Engineer: The target is a DUF559 domain-containing protein from Planctomycetia: MSTDQNPDALGHARQLRRNLTFPERLLWSRLRDRRLSGQKFVRQAPIGPFIVDFLCRQHSLVIELDGASHDNRGRRDMARQRQLEASGFRVIRFSNDDVLREMDTVLEAILKAVDGATA

The starting binder is this nanobody: QVQLQESGGGLVMTGGSLRLSCAVSGRTSSVGAMAWFRQAPGKEREFVSGMNWRSGSTYSADSVKDRFTISRDKTKNTVYLQMNSLKPEDTAVYYCAASKLSNIYTATSPGYYNYWGQGTQVTVSS

Backbone model:
Amino acid sequence: MSTDQNPDALGHARQLRRNLTFPERLLWSRLRDRRLSGQKFVRQAPIGPFIVDFLCRQHSLVIELDGASHDNRGRRDMARQRQLEASGFRVIRFSNDDVLREMDTVLEAILKAVDGATA
Amino acid sequence: QVQLQESGGGLVMTGGSLRLSCAVSGRTSSVGAMAWFRQAPGKEREFVSGMNWRSGSTYSADSVKDRFTISRDKTKNTVYLQMNSLKPEDTAVYYCAASKLSNIYTATSPGYYNYWGQGTQVTVSS
Repeated sequence: MSTDQNPDALGHARQLRRNLTFPERLLWSRLRDRRLSGQKFVRQAPIGPFIVDFLCRQHSLVIELDGASHDNRGRRDMARQRQLEASGFRVIRFSNDDVLREMDTVLEAILKAVDGATA
Repeated sequence: QVQLQESGGGLVMTGGSLRLSCAVSGRTSSVGAMAWFRQAPGKEREFVSGMNWRSGSTYSADSVKDRFTISRDKTKNTVYLQMNSLKPEDTAVYYCAASKLSNIYTATSPGYYNYWGQGTQVTVSS
């Protein structure tokens, strides 16, 4: 698409984003609109050949949920993470179960990663 | 709330084997993942092997993946580390750790883990 003015291209992009799983939507509801300590996150952000689940650009922090609806193979994800880290990003991953059962702990881990500390 | 007790460390010759055990007690229903870390003198604590406690899926550091196996006994609330083909560089204090979170693939940082044992010494001699 040569411009973002094309309604079909915009509608296609919205459709792709709306295919998020319920755990991804739940986590996004806590991250969007600077709701987590004022930090700006974007969803389904492109980084090189990858589209990551969530990204905080200011802190070069990538967040991924294992078992996303994209049929990713689990052990392949470690190679992807190493490539992202080689490009200067920190990657943290959670299971869908972590988001569904331990949301407060997930958010705490994200905030620690934003501060750059490994507590 | 969760308490961890390691055992099974000791002195072993190069090429030998040991099995470490970690007894888990307390509020075990809050455990999402278990892992083994190790710390050699003057070095940072490093990830060895981990397990998603609910699914049983495992992941091990590249340096040990062909030699060490993490496993569990659900009836004893115990996690094990079977260490084979031991080398002098495996000499370290080994720690059992637990997290409320279950993703083991990025849980190689000590900060991911909420609960820790006191450690058990493994010494591999020439």

Analyst: The structures and binding effects are predictions, not measurements, and may be mistaken.

Engineer: Numbering each chain sequentially, does mutating the binder's asparagine 52 to aspartate, threonine 106 to isoleucine and glycine 111 to serine compromise binding?

Analyst: Yes, predicted binding suffers, so the starting design remains the parent. Thr106 in CDR3 hydrogen-bonds to the backbone of target Arg93, which isoleucine's side chain cannot do. The other two positions offer little contact, but the variant has no reliable pose, and no single mutation can be blamed.

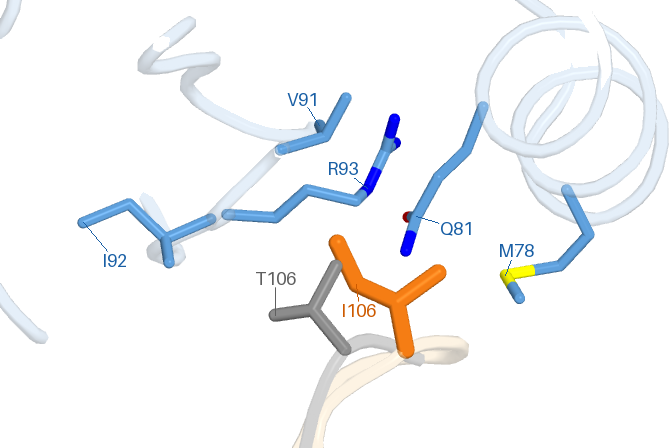
Threonine 106 to isoleucine, overlaid on the parent's pose near target Met78 and Arg93, with the old side chain gray, the new one orange and target residues blue. Here and below, any dashes link polar atoms that lie close in one sampled model; the text counts only contacts that most of the models share.

Engineer: Will alanine 107 to aspartate let the binder engage the target more strongly?

Analyst: Yes, far more strongly in the prediction. Alanine has no stable partner at this CDR3 position, whereas aspartate forms a salt bridge with target Arg90. The pose also shifts, adding contacts with target Met78, Ser95 and Lys112, so the benefit may extend beyond the charge pair. This variant becomes the parent.

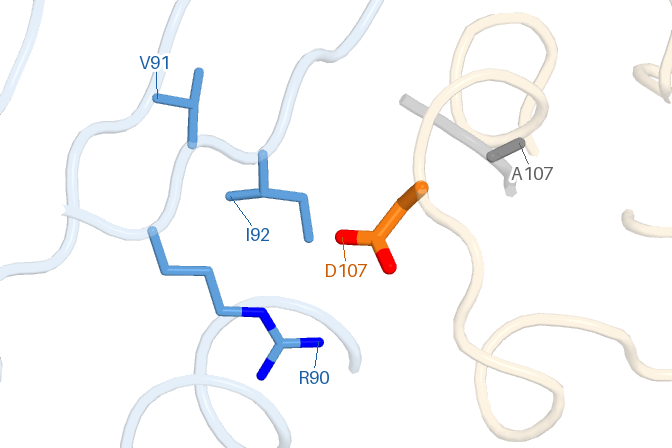
Alanine 107 to aspartate, with target Arg90, Val91 and Ile92.

Engineer: Do asparagine 103 to glycine and glycine 111 to tryptophan give better affinity than the parent has?

Analyst: Yes, better predicted affinity, and both carry forward. Gly103 gives up asparagine's contacts with target Asp66, Phe94 and Ser95 but keeps a backbone hydrogen bond to Asp98. Trp111 trades a backbone bond to target Lys112 for packing against Arg90, Lys112 and Ala113. Either mutation could be responsible.

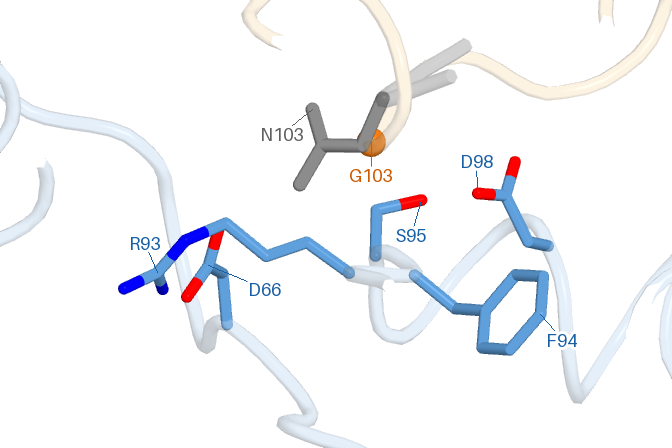
Asparagine 103 to glycine, with target Asp66, Phe94, Ser95 and Asp98.

Engineer: Does lysine 100 to arginine strengthen the binder's hold?

Analyst: No, modelled binding stays roughly where it was, and the parent stands. In CDR3, lysine rests against target Glu102, while arginine forms a salt bridge with it, and binder Leu101 gains contact with target Val106. The cost of pulling charges out of water may offset the bridge.

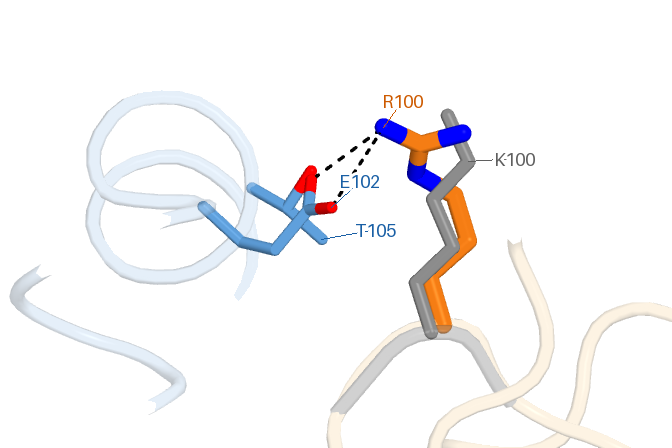
Lysine 100 to arginine, with target Glu102 and Thr105.

Engineer: Does arginine 54 to glycine compromise binding relative to the parent?

Analyst: Yes, it is predicted to, so arginine stays. Arg54 in CDR2 packs against target Asp97 and forms a salt bridge with it, while glycine makes no lasting contact. That pairing apparently outweighs any repulsion from the target's nearby Arg101.

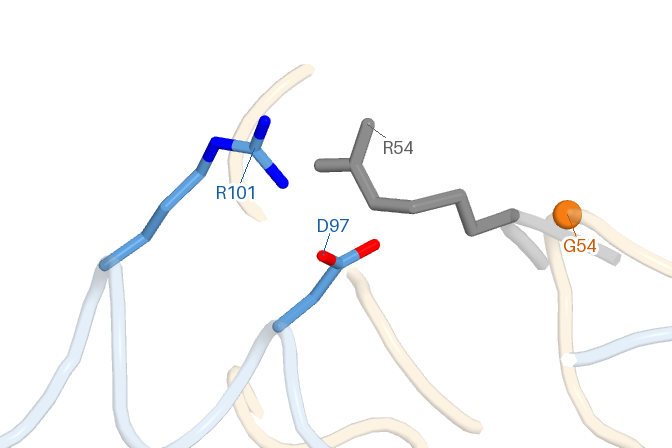
Arginine 54 to glycine, with target Asp97 and Arg101.

Engineer: Will arginine 54 to phenylalanine, glycine 103 to proline and tryptophan 111 to lysine make the binder engage more strongly?

Analyst: No, it is expected to engage far less strongly, and none is kept. The variant cannot be placed with confidence, so I can only infer why. Phenylalanine cannot form the salt bridge to target Asp97, proline constrains a backbone that bonds to target Asp98, and lysine puts positive charge where tryptophan lies against target Arg90 and Lys112.

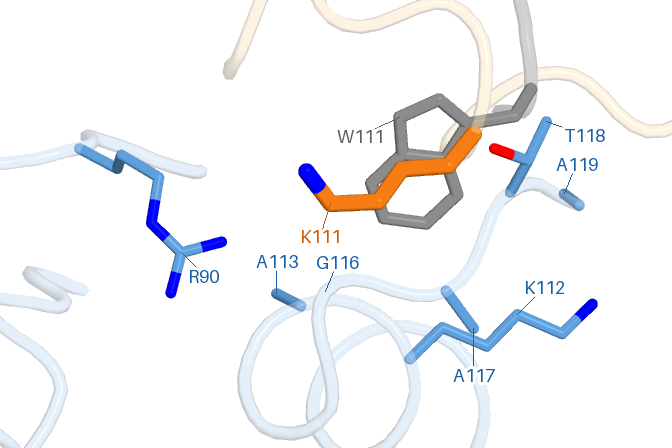
Tryptophan 111 to lysine, with target Arg90, Lys112 and Ala113.

Engineer: Do leucine 101 to lysine and tyrosine 112 to isoleucine improve on the parent's affinity?

Analyst: No, computed affinity is far poorer, so the parent stays. Its Leu101 nestles against target Phe94, Asp98 and Thr105, and its Tyr112 against target Ile92 and Ala109. Adding a charge at one CDR3 site and removing a ring at the other may spoil that packing, though there is no dependable pose to show it.

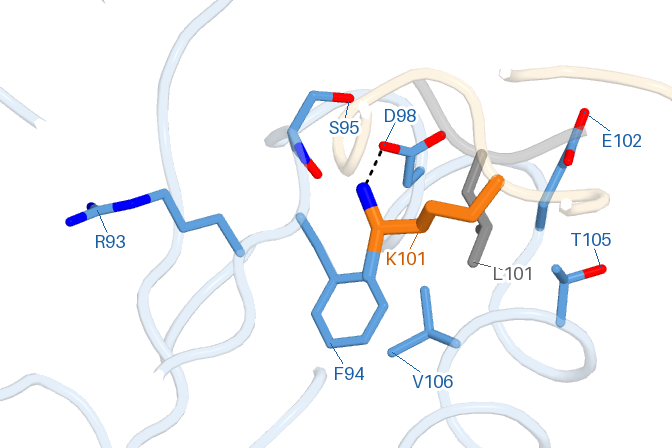
Leucine 101 to lysine, with target Phe94, Asp98 and Thr105.

Engineer: Do serine 102 to threonine and glycine 103 to proline strengthen the hold on the target?

Analyst: No, predicted binding gets much weaker, and both are dropped. Thr102 keeps a backbone bond to target Asp98 but loses serine's side-chain hydrogen bonds to Ser95 and Asp98. Pro103 loses glycine's bond to target Asp98 and only grazes Ser69. The pose shifts, giving binder Ile104 new packing while Tyr59 and Thr106 leave target Met78. This stretch may tolerate little bulk or stiffness.

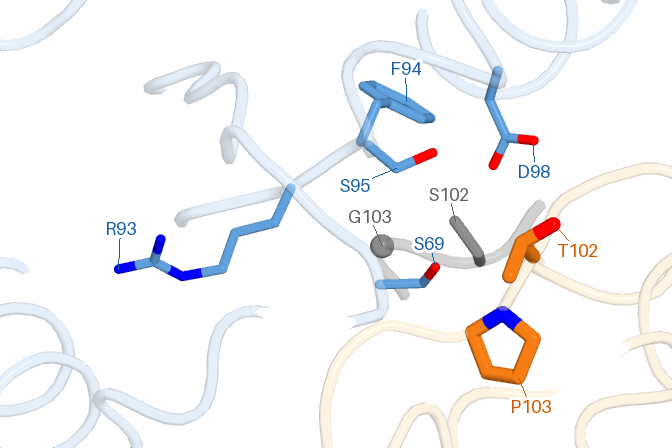
Serine 102 to threonine and glycine 103 to proline, with target Ser69, Ser95 and Asp98.

Engineer: Does tyrosine 112 to glutamate compromise binding?

Analyst: Yes, modelled binding is weaker, so tyrosine remains. Glutamate gains a salt bridge with target Arg90, and binder Lys100 gains one with target Glu102, but the ring's packing against target Ile92 and Ala109 disappears. Covering that nonpolar patch seems worth more than the added charge pairs.

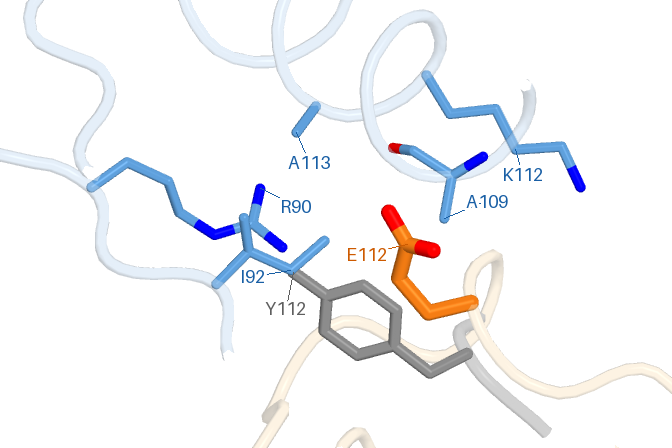
Tyrosine 112 to glutamate, with target Arg90, Ile92 and Ala109.

Engineer: Will serine 57 to threonine, isoleucine 104 to leucine and threonine 106 to glycine let it engage more strongly?

Analyst: No, less strongly by prediction, and the parent is unchanged. Thr57 in CDR2 just brushes target Met78, where serine has no regular partner. Leu104 packs against target Asp77, Met78 and Arg93, whereas isoleucine only skims Arg93. But Gly106 loses threonine's contact with target Met78, and binder Lys100 leaves target Glu102. Those losses, or a looser loop, may outweigh the gains.

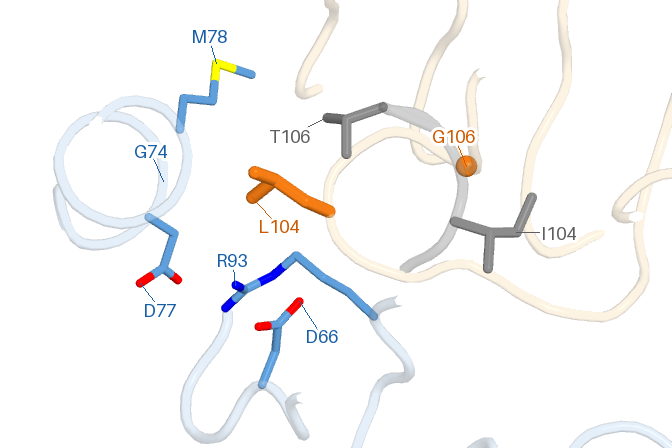
Isoleucine 104 to leucine and threonine 106 to glycine, with the parent overlaid on the new pose near target Asp77, Met78 and Arg93.

Engineer: Does reverting glycine 103 to asparagine give better affinity?

Analyst: No, much poorer predicted affinity, so glycine stays. Asparagine hydrogen-bonds to target Asp66 and the Phe94 backbone and packs against Arg93 and Phe94, but the backbone bond to Asp98 goes. Binder Thr106 moves from target Met78 to Arg93, and binder Trp111 leaves target Lys112. This isolates glycine's value in this parent, where it probably lets the loop settle better.

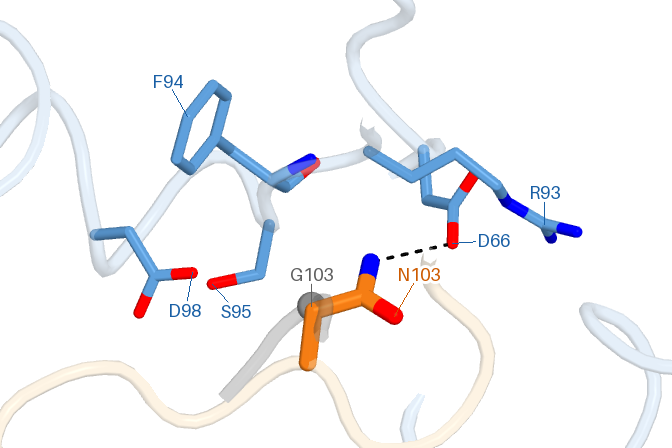
Glycine 103 to asparagine, with target Asp66, Arg93, Phe94 and Asp98.

Engineer: Do aspartate 107 to glutamate and serine 109 to valine strengthen binding?

Analyst: No, computed binding becomes far weaker, and neither is kept. In this parent, Asp107 only brushes target Val91, without the earlier salt bridge, and Ser109 grazes target Arg90. Neither replacement holds a contact, but such small losses hardly explain the drop. The cause may be indirect, since binder Thr106 loses target Met78 and binder Tyr112 loses target Ile92.

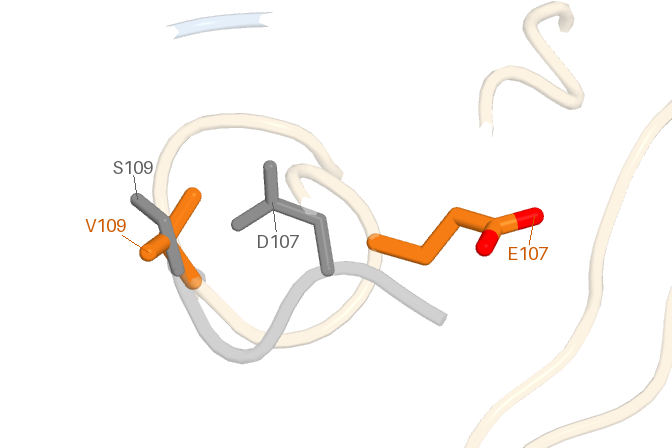
Aspartate 107 to glutamate and serine 109 to valine, with the parent overlaid on the new pose and no target residue close enough to draw.

Engineer: Do glycine 103 to serine, tryptophan 111 to glycine and tyrosine 112 to phenylalanine compromise binding?

Analyst: Yes, they are expected to, and the parent stands. Ser103 lies against target Phe94 but lacks the backbone bond to Asp98. Gly111 retains only a light touch on target Lys112 in place of tryptophan's packing, while Phe112 still covers target Ile92 and Ala109. A preference for glycine at 103 would fit, though these mutations cannot be separated.

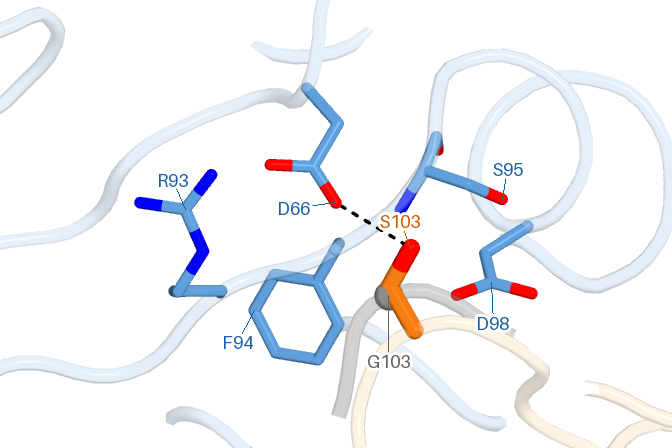
Glycine 103 to serine, with target Phe94, Ser95 and Asp98.

Engineer: Will lysine 100 to arginine, serine 109 to asparagine and tryptophan 111 to glycine let the binder engage more strongly?

Analyst: Yes, more strongly as modelled, making this variant the parent. Arg100 turns simple contact with target Glu102 into a salt bridge, Asn109 loses serine's faint touch on target Arg90, and Gly111 exchanges tryptophan's packing for a backbone bond to target Lys112. Binder Leu101, Ile104 and Tyr112 gain packing against target Val106, Ile92 and Lys112, respectively. Arginine alone makes little difference, so the combination may seat CDR3 better.

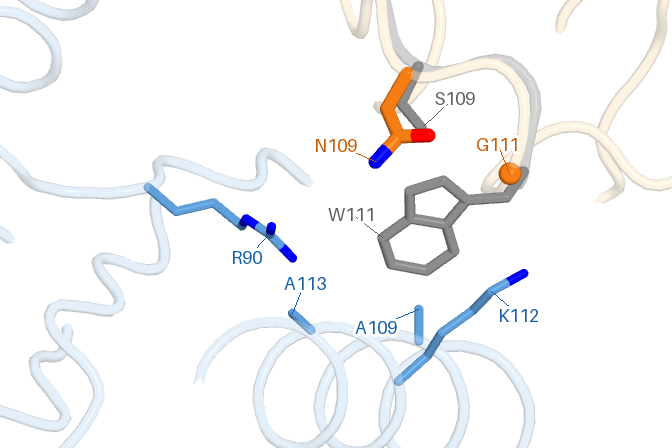
Tryptophan 111 to glycine and serine 109 to asparagine, with target Arg90, Ala109, Lys112 and Ala113.

Engineer: Do arginine 54 to asparagine, tyrosine 59 to asparagine and serine 102 to phenylalanine give better affinity than this parent has?

Analyst: No, predicted affinity is far poorer, and none carries forward. The parent's Arg54 now pairs with target Asp98, its Tyr59 packs against target Met78 and hydrogen-bonds to Arg82, and its Ser102 bonds to target Ser95 and Asp98. Losing the charge, ring and small hydroxyl side chain plausibly undoes these contacts, but no trustworthy pose emerges.

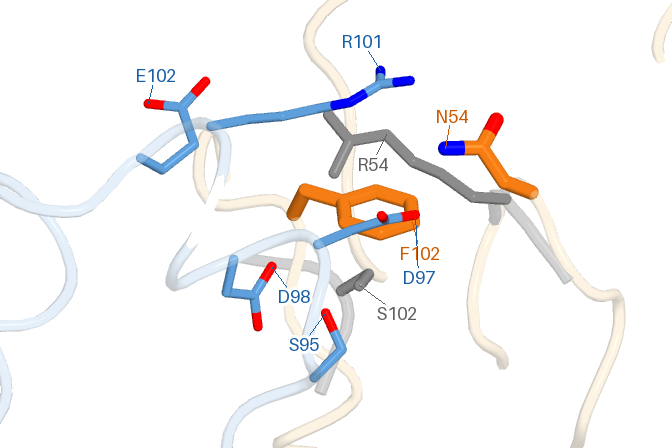
Serine 102 to phenylalanine and arginine 54 to asparagine, overlaid on the parent's pose near target Ser95, Asp97, Asp98 and Arg101.

Engineer: Which design is best overall?

Analyst: The current parent, predicted to bind far better than the start, with a confidently modelled interface. It carries lysine 100 to arginine, asparagine 103 to glycine, alanine 107 to aspartate and serine 109 to asparagine: QVQLQESGGGLVMTGGSLRLSCAVSGRTSSVGAMAWFRQAPGKEREFVSGMNWRSGSTYSADSVKDRFTISRDKTKNTVYLQMNSLKPEDTAVYYCAASRLSGIYTDTNPGYYNYWGQGTQVTVSS

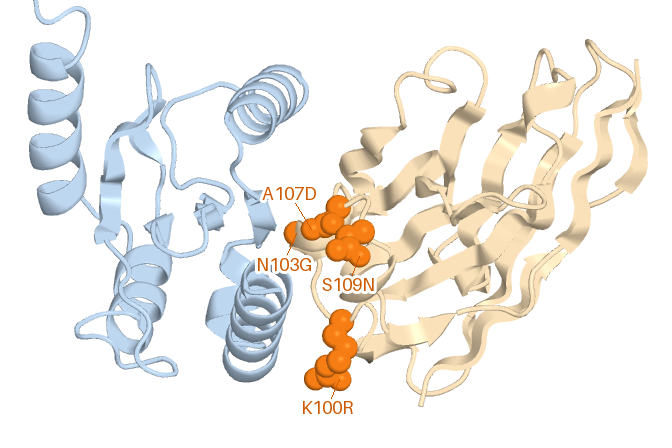
The final complex, with the target pale blue, the binder pale orange and side chains that differ from the start as orange spheres.

Engineer: What does this target want from a binder?

Analyst: The predictions favor a close-fitting CDR3, with nonpolar Leu101 against target Phe94 and Val106, small polar Ser102 bonding to target Ser95 and Asp98, and glycine at 103. They favor Thr106 against target Met78, an aromatic ring at 112 over target Ile92 and Ala109, and aspartate at 107, although its salt bridge does not persist.

Around that core, binder Arg54 and Arg100 meet target Asp98 and Glu102, with lysine at 100 doing about as well in a direct comparison. Binder Tyr59 and framework Asp62 both engage target Arg82.

The predictions argue against enlarging Gly103, stripping away Arg54's side chain or replacing Tyr112 with an acid. Charge at binder position 101 and bulk at 102 also look unfavorable, though they appear only alongside other mutations.